# Side-chain changes in a nanobody against the acetolactate synthase small subunit

The starting design is a 117-residue nanobody modelled against strands, loops and a helix of its target, the acetolactate synthase small subunit from Coriobacteriia.

Target sequence: MDKVLSVENFTLSIIVANRAGALSRVTGLFSRRGYNIDTLTVSPMVEDVTMSRIIMTSSGDEATRKQIIKQLDKLFDVKEVKLI

Starting design: EVQLVESGGGLVQPGGSLRLSCAASGGDSSLPAVGWFRQAPGKEREFVAAIRTTIGFTAYADSVKGRFTISADNSKNTAYLQMNSLKPEDTAVYYCAKLYPFGRFDWGQGTLVTVSS

This is the structural model for those sequences.
Amino acid sequence: MDKVLSVENFTLSIIVANRAGALSRVTGLFSRRGYNIDTLTVSPMVEDVTMSRIIMTSSGDEATRKQIIKQLDKLFDVKEVKLI
Amino acid sequence: EVQLVESGGGLVQPGGSLRLSCAASGGDSSLPAVGWFRQAPGKEREFVAAIRTTIGFTAYADSVKGRFTISADNSKNTAYLQMNSLKPEDTAVYYCAKLYPFGRFDWGQGTLVTVSS
Repeated sequence: MDKVLSVENFTLSIIVANRAGALSRVTGLFSRRGYNIDTLTVSPMVEDVTMSRIIMTSSGDEATRKQIIKQLDKLFDVKEVKLI
Repeated sequence: EVQLVESGGGLVQPGGSLRLSCAASGGDSSLPAVGWFRQAPGKEREFVAAIRTTIGFTAYADSVKGRFTISADNSKNTAYLQMNSLKPEDTAVYYCAKLYPFGRFDWGQGTLVTVSS
């Protein structure tokens, strides 16, 4: 196992409310903190048409990944964040 | 700009069936996610069914589960709603919508379904 500071790729599933600006607020969190977004895909949720899903890949060590998830969970628009 | 046209509405007796169609044309007419909604007089528009057409994943409102089936034919840019065992409370204007992320929907003009003796 690499040291705690190993940089690894990871993928998040982010469920957000259908509100104007939701994507900008999610991506703005990454910009303000200097986190990299490698890929980003958005789709509507048919399971709940009031929501959308963002699939995002990024990179960082374990501490960075945990902080990203914690900060995303605090956003008003974000219903759920899962590491996948 | 994509245009959605619903068809197949009409008058039907309780217990009967109707098949609604939603054909997309113009603009980007693909239908990767499509929903059906309905609005009865004096009520808000409510969700009926939706499909992610590329993988066939479907979702239904509880009030229509087991009676309605949503489907799509991507080669025709068309979605369908098969409505069986119709009840008077299914009476409404039915709308299809192309679903986009973040709450942007492109709506059709609607087709009236009346379930009455």

Numbering runs sequentially along each chain, without an antibody scheme, and residues belong to the binder unless labelled as the target's. All structures here are generated by a model, and the effects on binding are computed from them rather than measured.

In CDR3, F102 lies against target V16, L23, V42, S52 and I54, while its backbone hydrogen-bonds to target N18 and S52. P101 covers target V42, S43 and P44, and L99 also meets that proline. In CDR2, A50, R52 and F57 gather around target V46, with F57 extending to target E47. Framework residues F37 and F47 rest on target V49.

## Candidate 1: A50W/L99Y/F102L/G103Q

The A50W/L99Y/F102L/G103Q candidate is predicted to bind worse than the starting design, which remains the running best. It enlarges side chains facing target V46, P44 and N18 while shrinking the one at target L23. Crowding is possible, but the model cannot place this candidate reliably, and no single change can be blamed.

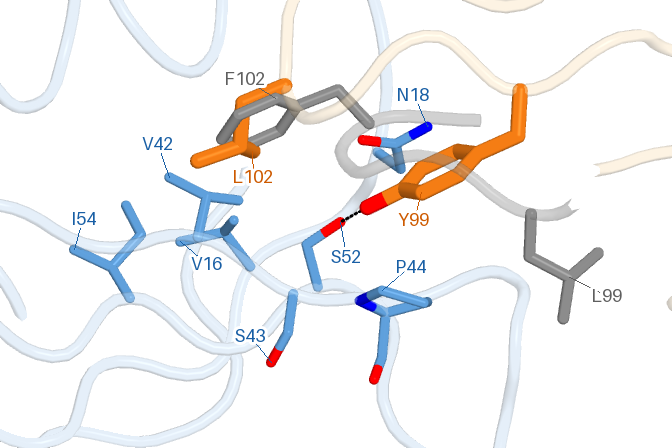
F102L and L99Y near target V16, V42, P44 and I54, with old side chains gray, new ones orange and target residues blue. Throughout, dashed lines are the polar contacts of just the one model drawn; the description keeps to bonds found in a majority of the models.

## Candidate 2: F57H/P101N

For F57H/P101N, the predicted effect is strongly negative. F57 and P101 cover largely nonpolar surface, including target V46, V42 and P44. Their more polar replacements may be costlier to bury, although there is no dependable structure to confirm this.

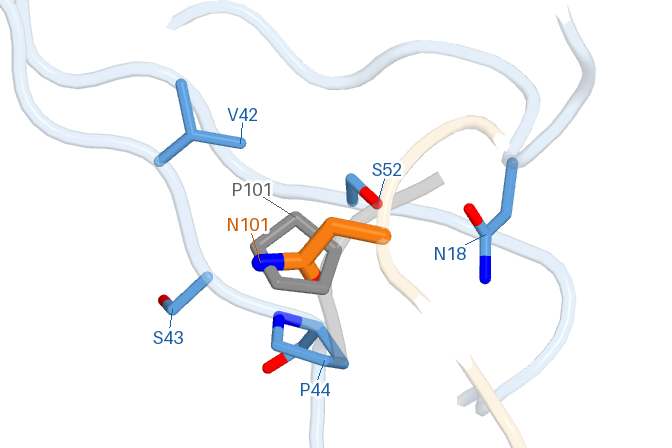
P101N beside target V42, S43 and P44.

## Candidate 3: F102L

On its own, F102L is predicted to bind better, and it becomes the running best. Leucine keeps the contacts with target L23 and V42 and the backbone hydrogen bond to target S52, but gives up those with target V16, I54 and N18. These losses do not explain the gain; perhaps a smaller, flexible hydrophobe lets the loop settle more comfortably. The result also suggests that the first candidate suffers from its other changes.

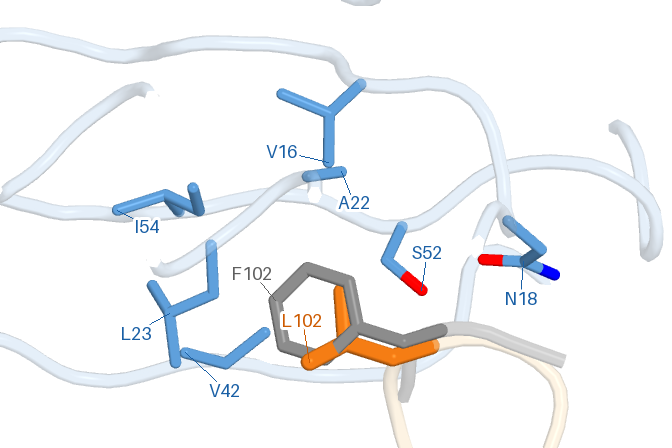
F102L among target V16, L23, V42, S52 and I54.

## Candidate 4: F57K

F57K is predicted to be neutral and is not carried forward. Lysine still lies along target V46 and E47 and adds a salt bridge to the glutamate. Exposed ion pairs compete with water, so this one may only just repay the loss of the ring.

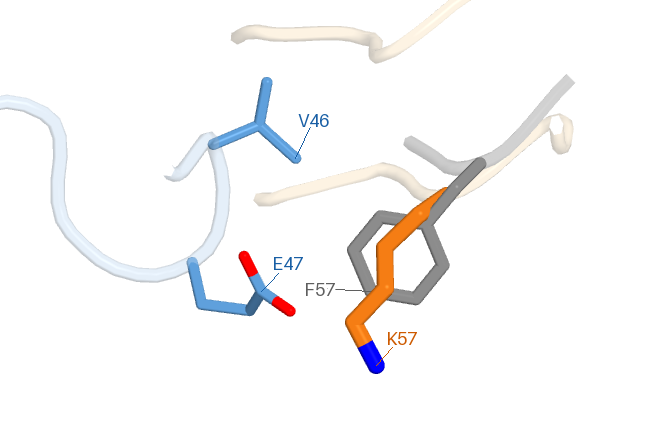
F57K next to target V46 and E47.

## Candidate 5: L102I/G103S

With L102I/G103S, the nanobody is predicted to bind far worse. In the running best, the backbones of L102 and G103 hydrogen-bond to target S52 and N18 respectively; the candidate's own contacts are uncertain. Isoleucine branches close to the backbone and serine has less freedom than glycine, so either could distort this stretch of CDR3.

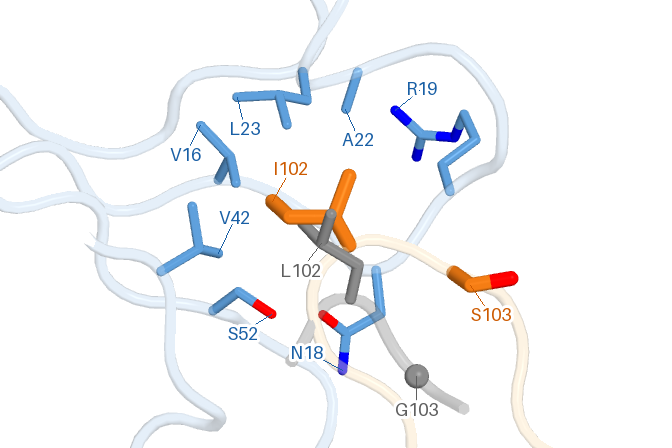
L102I and G103S with target N18, L23, V42 and S52.

## Candidate 6: F105G

The single change F105G is predicted to be strongly deleterious. F105 only grazes target V49, too little to account for the loss, and the glycine variant has no trustworthy placement. The ring may instead support the shape of CDR3, which glycine would loosen.

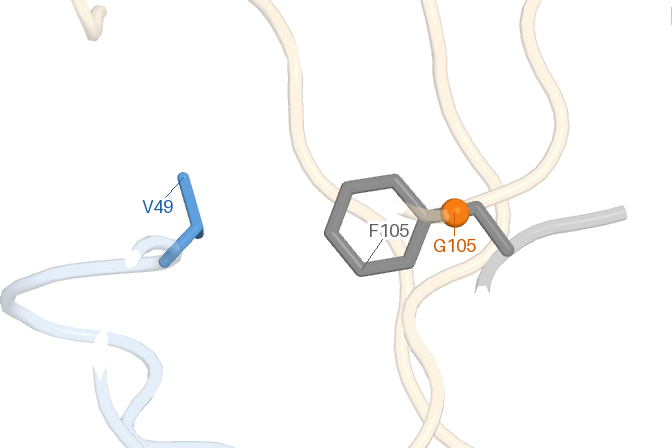
F105G near target V49.

## Candidate 7: A33F/F57K/P101I/L102F

Combining A33F/F57K/P101I/L102F has a large negative predicted effect. The candidate adds bulk near target P44, V46 and V42, and its binding mode is unresolved. Since F57K alone is neutral, suspicion falls on the larger residues at 33 and 101 and on the reversal of F102L.

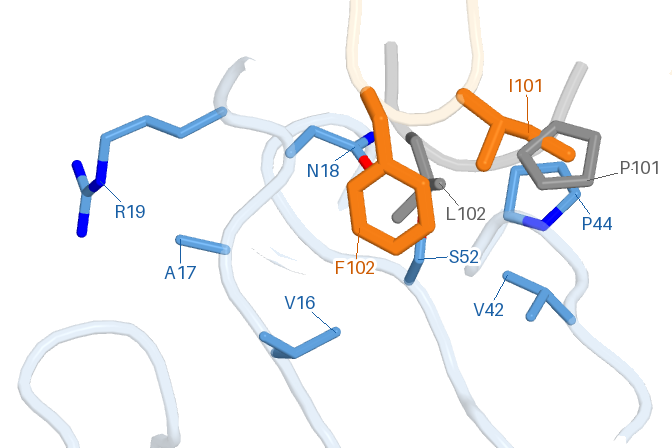
L102F and P101I beside target V16, N18, V42 and P44.

## Candidate 8: F57Y

F57Y is predicted to bind about as well as the running best, so phenylalanine stays. Tyrosine covers the same target residues, V46 and E47, and its hydroxyl finds no steady hydrogen bond across the interface. This position appears fairly tolerant.

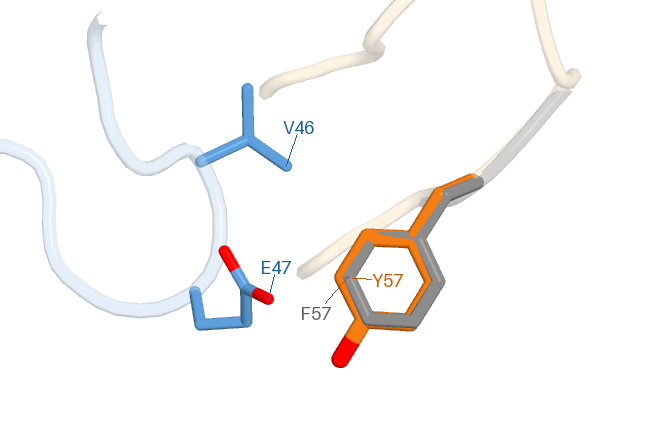
F57Y against target V46 and E47.

## Candidate 9: R52D/L102F

The predicted effect of R52D/L102F is negative. Aspartate retains arginine's contact with target V46, while phenylalanine regains target V16, N18 and I54 and also reaches target A22. A broader footprint again fails to help. The loss agrees with the earlier preference for leucine, leaving the part played by R52D unknown.

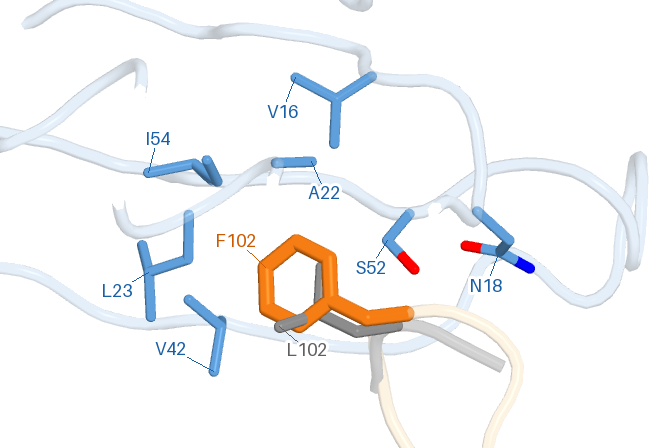
L102F among target V16, A22, L23, V42 and I54.

## Candidate 10: L99G/G103H

L99G/G103H is predicted to bind much worse. One change removes the side chain resting on target P44, and the other adds a ring where the backbone bonds to target N18. Either could unsettle CDR3, but the modelled complex is too uncertain to tell.

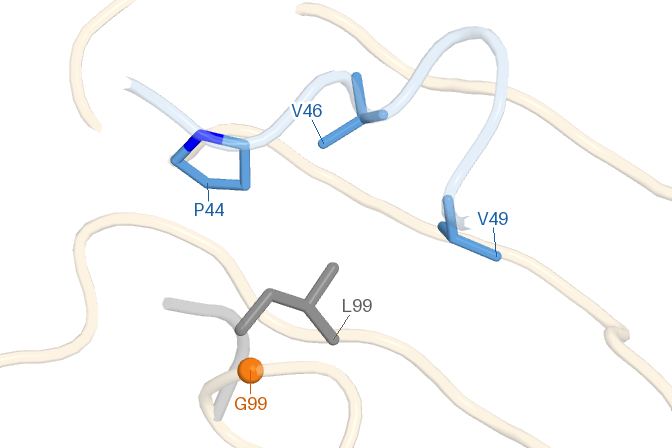
L99G near target P44, V46 and V49, with the variant laid onto the earlier design's pose.

## Candidate 11: A33V/L99I/P101V/L102Y

Together, A33V/L99I/P101V/L102Y are predicted to be deleterious. V33 now meets target P44, I99 spans target P44 and V49, and V101 keeps proline's partners. Y102 stays on target L23 but leaves target V42 and S52, its backbone bonding to target N18 and A20 instead.

Elsewhere, Y100 gains a backbone hydrogen bond to target N18, F105 closes on target V49, and R52 loses target V46. The pattern suggests a shifted loop whose new contacts do not compensate for the old ones.

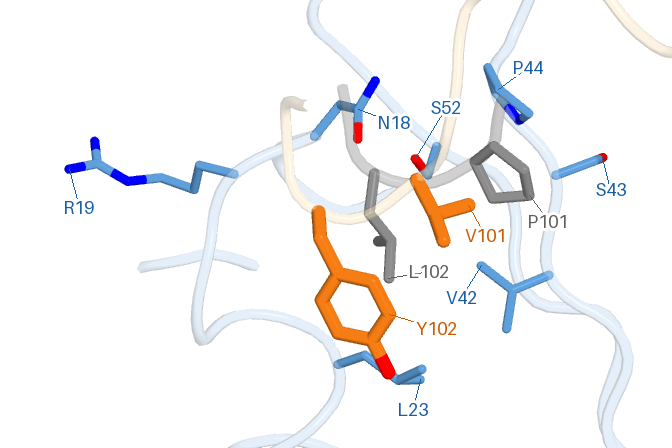
P101V and L102Y with target N18, L23, V42 and P44.

## Candidate 12: L102Y

Taken alone, L102Y has a strongly negative predicted effect. Leucine's fit against target L23 and V42 gives way to a complex the model cannot define. Phenylalanine is accommodated here, though less favorably than leucine, so tyrosine's hydroxyl may add unwelcome length and polarity at a hydrophobic patch.

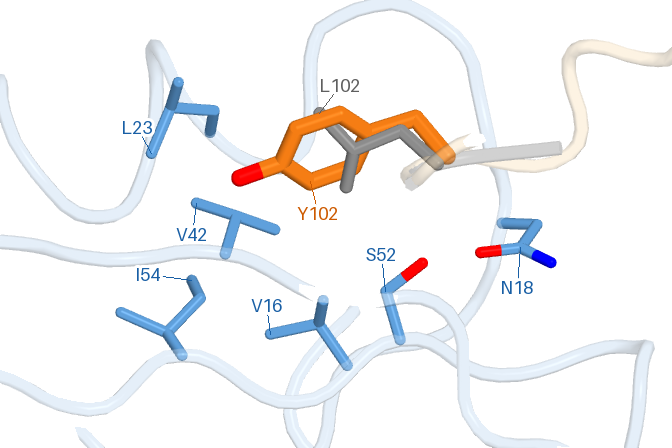
L102Y among target V16, L23, V42 and I54.

## Candidate 13: A59P

The A59P candidate is predicted to bind far worse. Alanine only brushes target V46 and E47, so lost contact is an unlikely cause. Proline lacks a backbone NH and could disrupt the strand flanking the CDR2 loop, an inference made without a reliable structure.

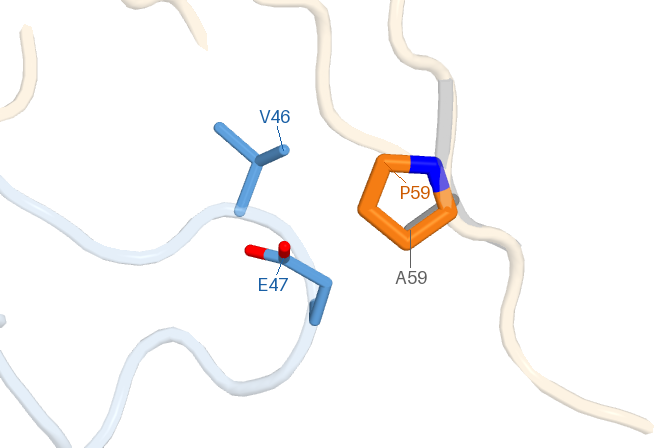
A59P near target V46 and E47, with the variant superimposed on the earlier design's pose.

## Candidate 14: A50I/P101S

A50I/P101S is predicted to be highly deleterious, and no convincing bound arrangement emerges. Isoleucine may overfill the space that alanine occupies against target V46. Serine, meanwhile, brings a hydroxyl to the place where proline's nonpolar ring meets target V42, S43 and P44.

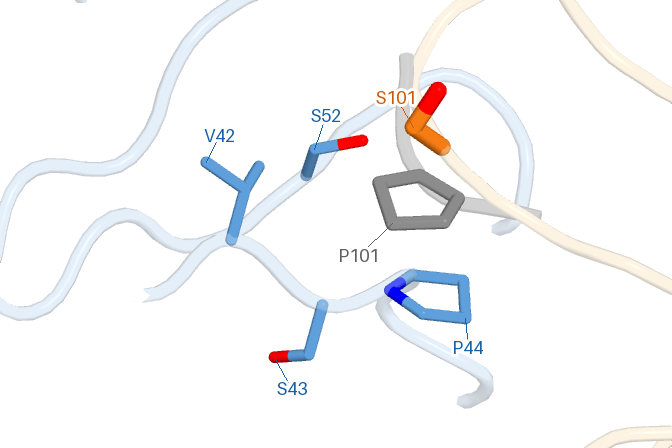
P101S beside target V42, S43 and P44.

## Candidate 15: A59Y/P101A

A59Y/P101A is predicted to be beneficial, and both changes enter the running best. Tyrosine turns a glancing approach to target V46 and E47 into close contact. A101 keeps target V42 and S43 while releasing target P44. Proline is evidently not essential at 101, though either change could supply the gain.

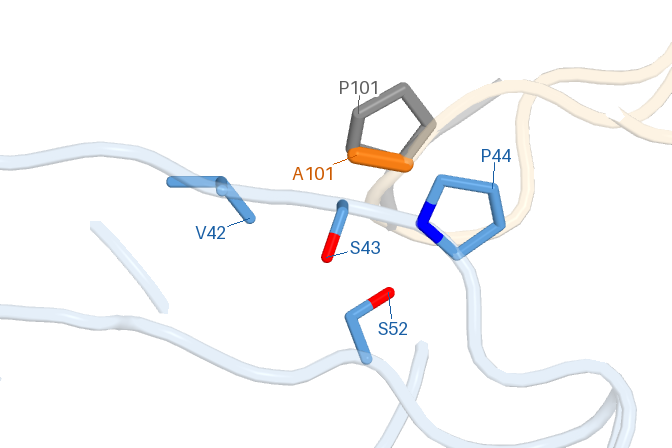
P101A beside target V42, S43 and P44.

## Candidate 16: A33V/Y59A

The predicted effect of A33V/Y59A is positive, making this candidate the running best. Valine reaches target P44, which alanine hardly meets, and the restored A59 touches target V46 but not E47. L99 also gains target V49 as A50 eases away from target V46. Valine may cover surface vacated by the earlier P101A change, but its contribution is not isolated.

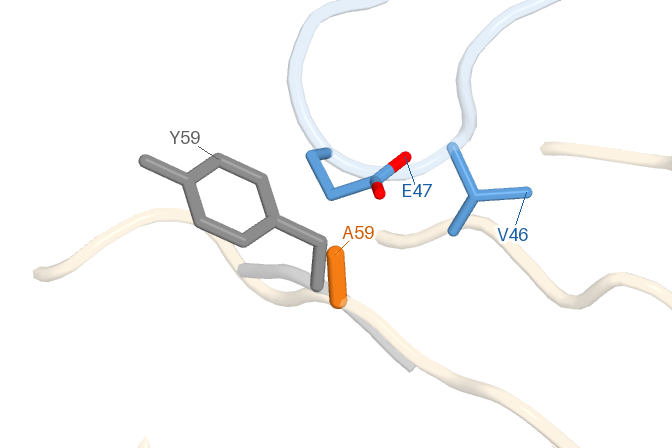
Y59A next to target V46 and E47.

## Candidate 17: A50W/I51F/T58V/A101S

With A50W/I51F/T58V/A101S, the design is predicted to bind much worse. Positions 50, 51 and 58 lie at the margin of target V46, and A101 sits on target V42 and S43. The new contacts cannot be assigned with confidence. As in candidate 14, bulk at 50 arrives with serine at 101, so their effects remain entangled.

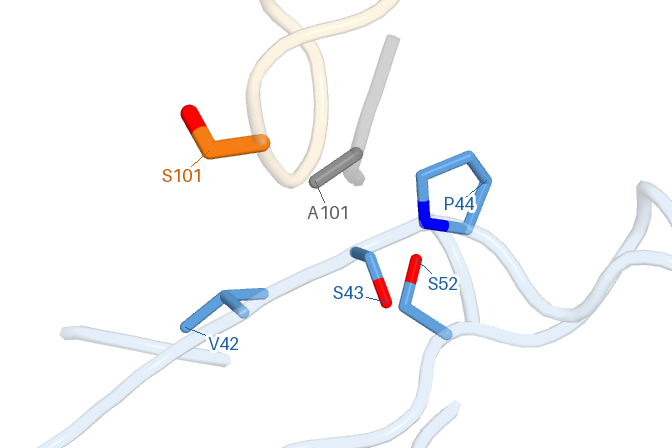
A101S beside target V42, S43 and P44.

## Candidate 18: F57K

In this newer background, F57K is again predicted to be neutral, and the running best is unchanged. Lysine forms its salt bridge with target E47 but loses the ring's contact with target V46, apparently an even trade.

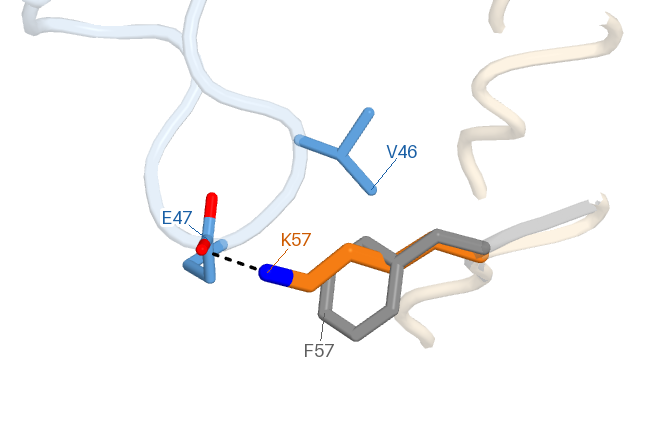
F57K with target V46 and E47.

## Candidate 19: R52D/G56D/F57K/L99I

The R52D/G56D/F57K/L99I candidate is predicted to bind better, and all its changes are kept. K57 lies on target V46 and forms a salt bridge with target E47. D52 gives up arginine's hydrogen bond to the backbone of target P44 and only skims target V46, while position 56 makes no lasting contact before or after. I99 holds target P44 but not V49. Elsewhere, A50 returns to target V46 and G103 loses its bond to target N18.

These contacts do not readily explain the gain. The aspartates might help orient the lysine, or isoleucine might seat the loop better, but no change can be credited individually.

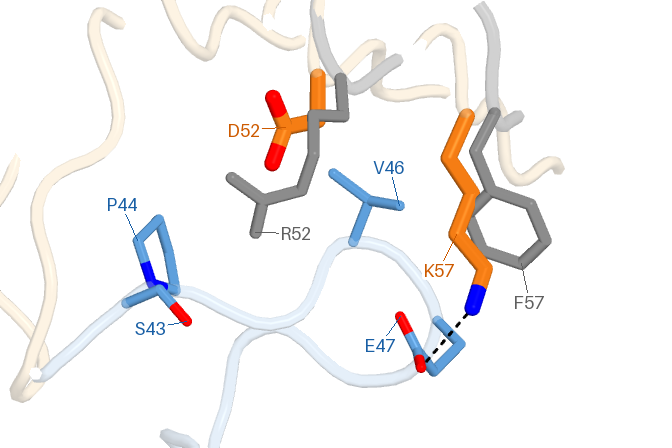
F57K and R52D near target P44, V46 and E47.

## What this target wants from a binder

Candidate 19 is the overall best and is predicted to bind far better than the starting design, with a confidently modelled interface. It carries A33V/R52D/G56D/F57K/L99I/P101A/F102L.

Final design: EVQLVESGGGLVQPGGSLRLSCAASGGDSSLPVVGWFRQAPGKEREFVAAIDTTIDKTAYADSVKGRFTISADNSKNTAYLQMNSLKPEDTAVYYCAKIYALGRFDWGQGTLVTVSS

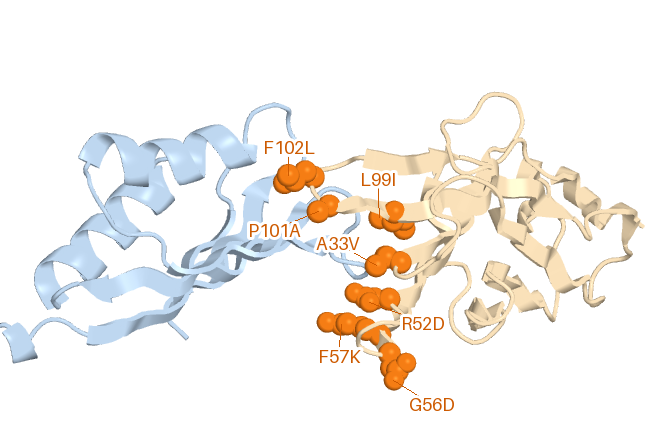
The final complex, with the target pale blue, the binder pale orange and side chains that differ from the start as orange spheres.

The predictions favor a mostly hydrophobic interface with modestly sized side chains at its center. The clearest preference is leucine at 102, set against target L23 and V42 with its backbone bonded to target S52. Alanine or proline at 101 suits target V42 and S43, and aliphatic residues at 33 and 99 cover target P44. Alanines at 50 and 59 meet target V46, while the unchanged F37 and F47 cover target V49. Position 57 accepts either an aromatic ring or a lysine paired with target E47.

Single changes argue against aromatics at 102, especially tyrosine, as well as proline at 59 and glycine in place of F105. With less certainty, because the evidence comes from combinations, the predictions also disfavor bulk at 50, polar or branched residues at 101, glycine at 99 and replacement of G103. Overall, they favor a close nonpolar fit along the target's V42 to V49 stretch and at its L23 over simply touching more of the surface.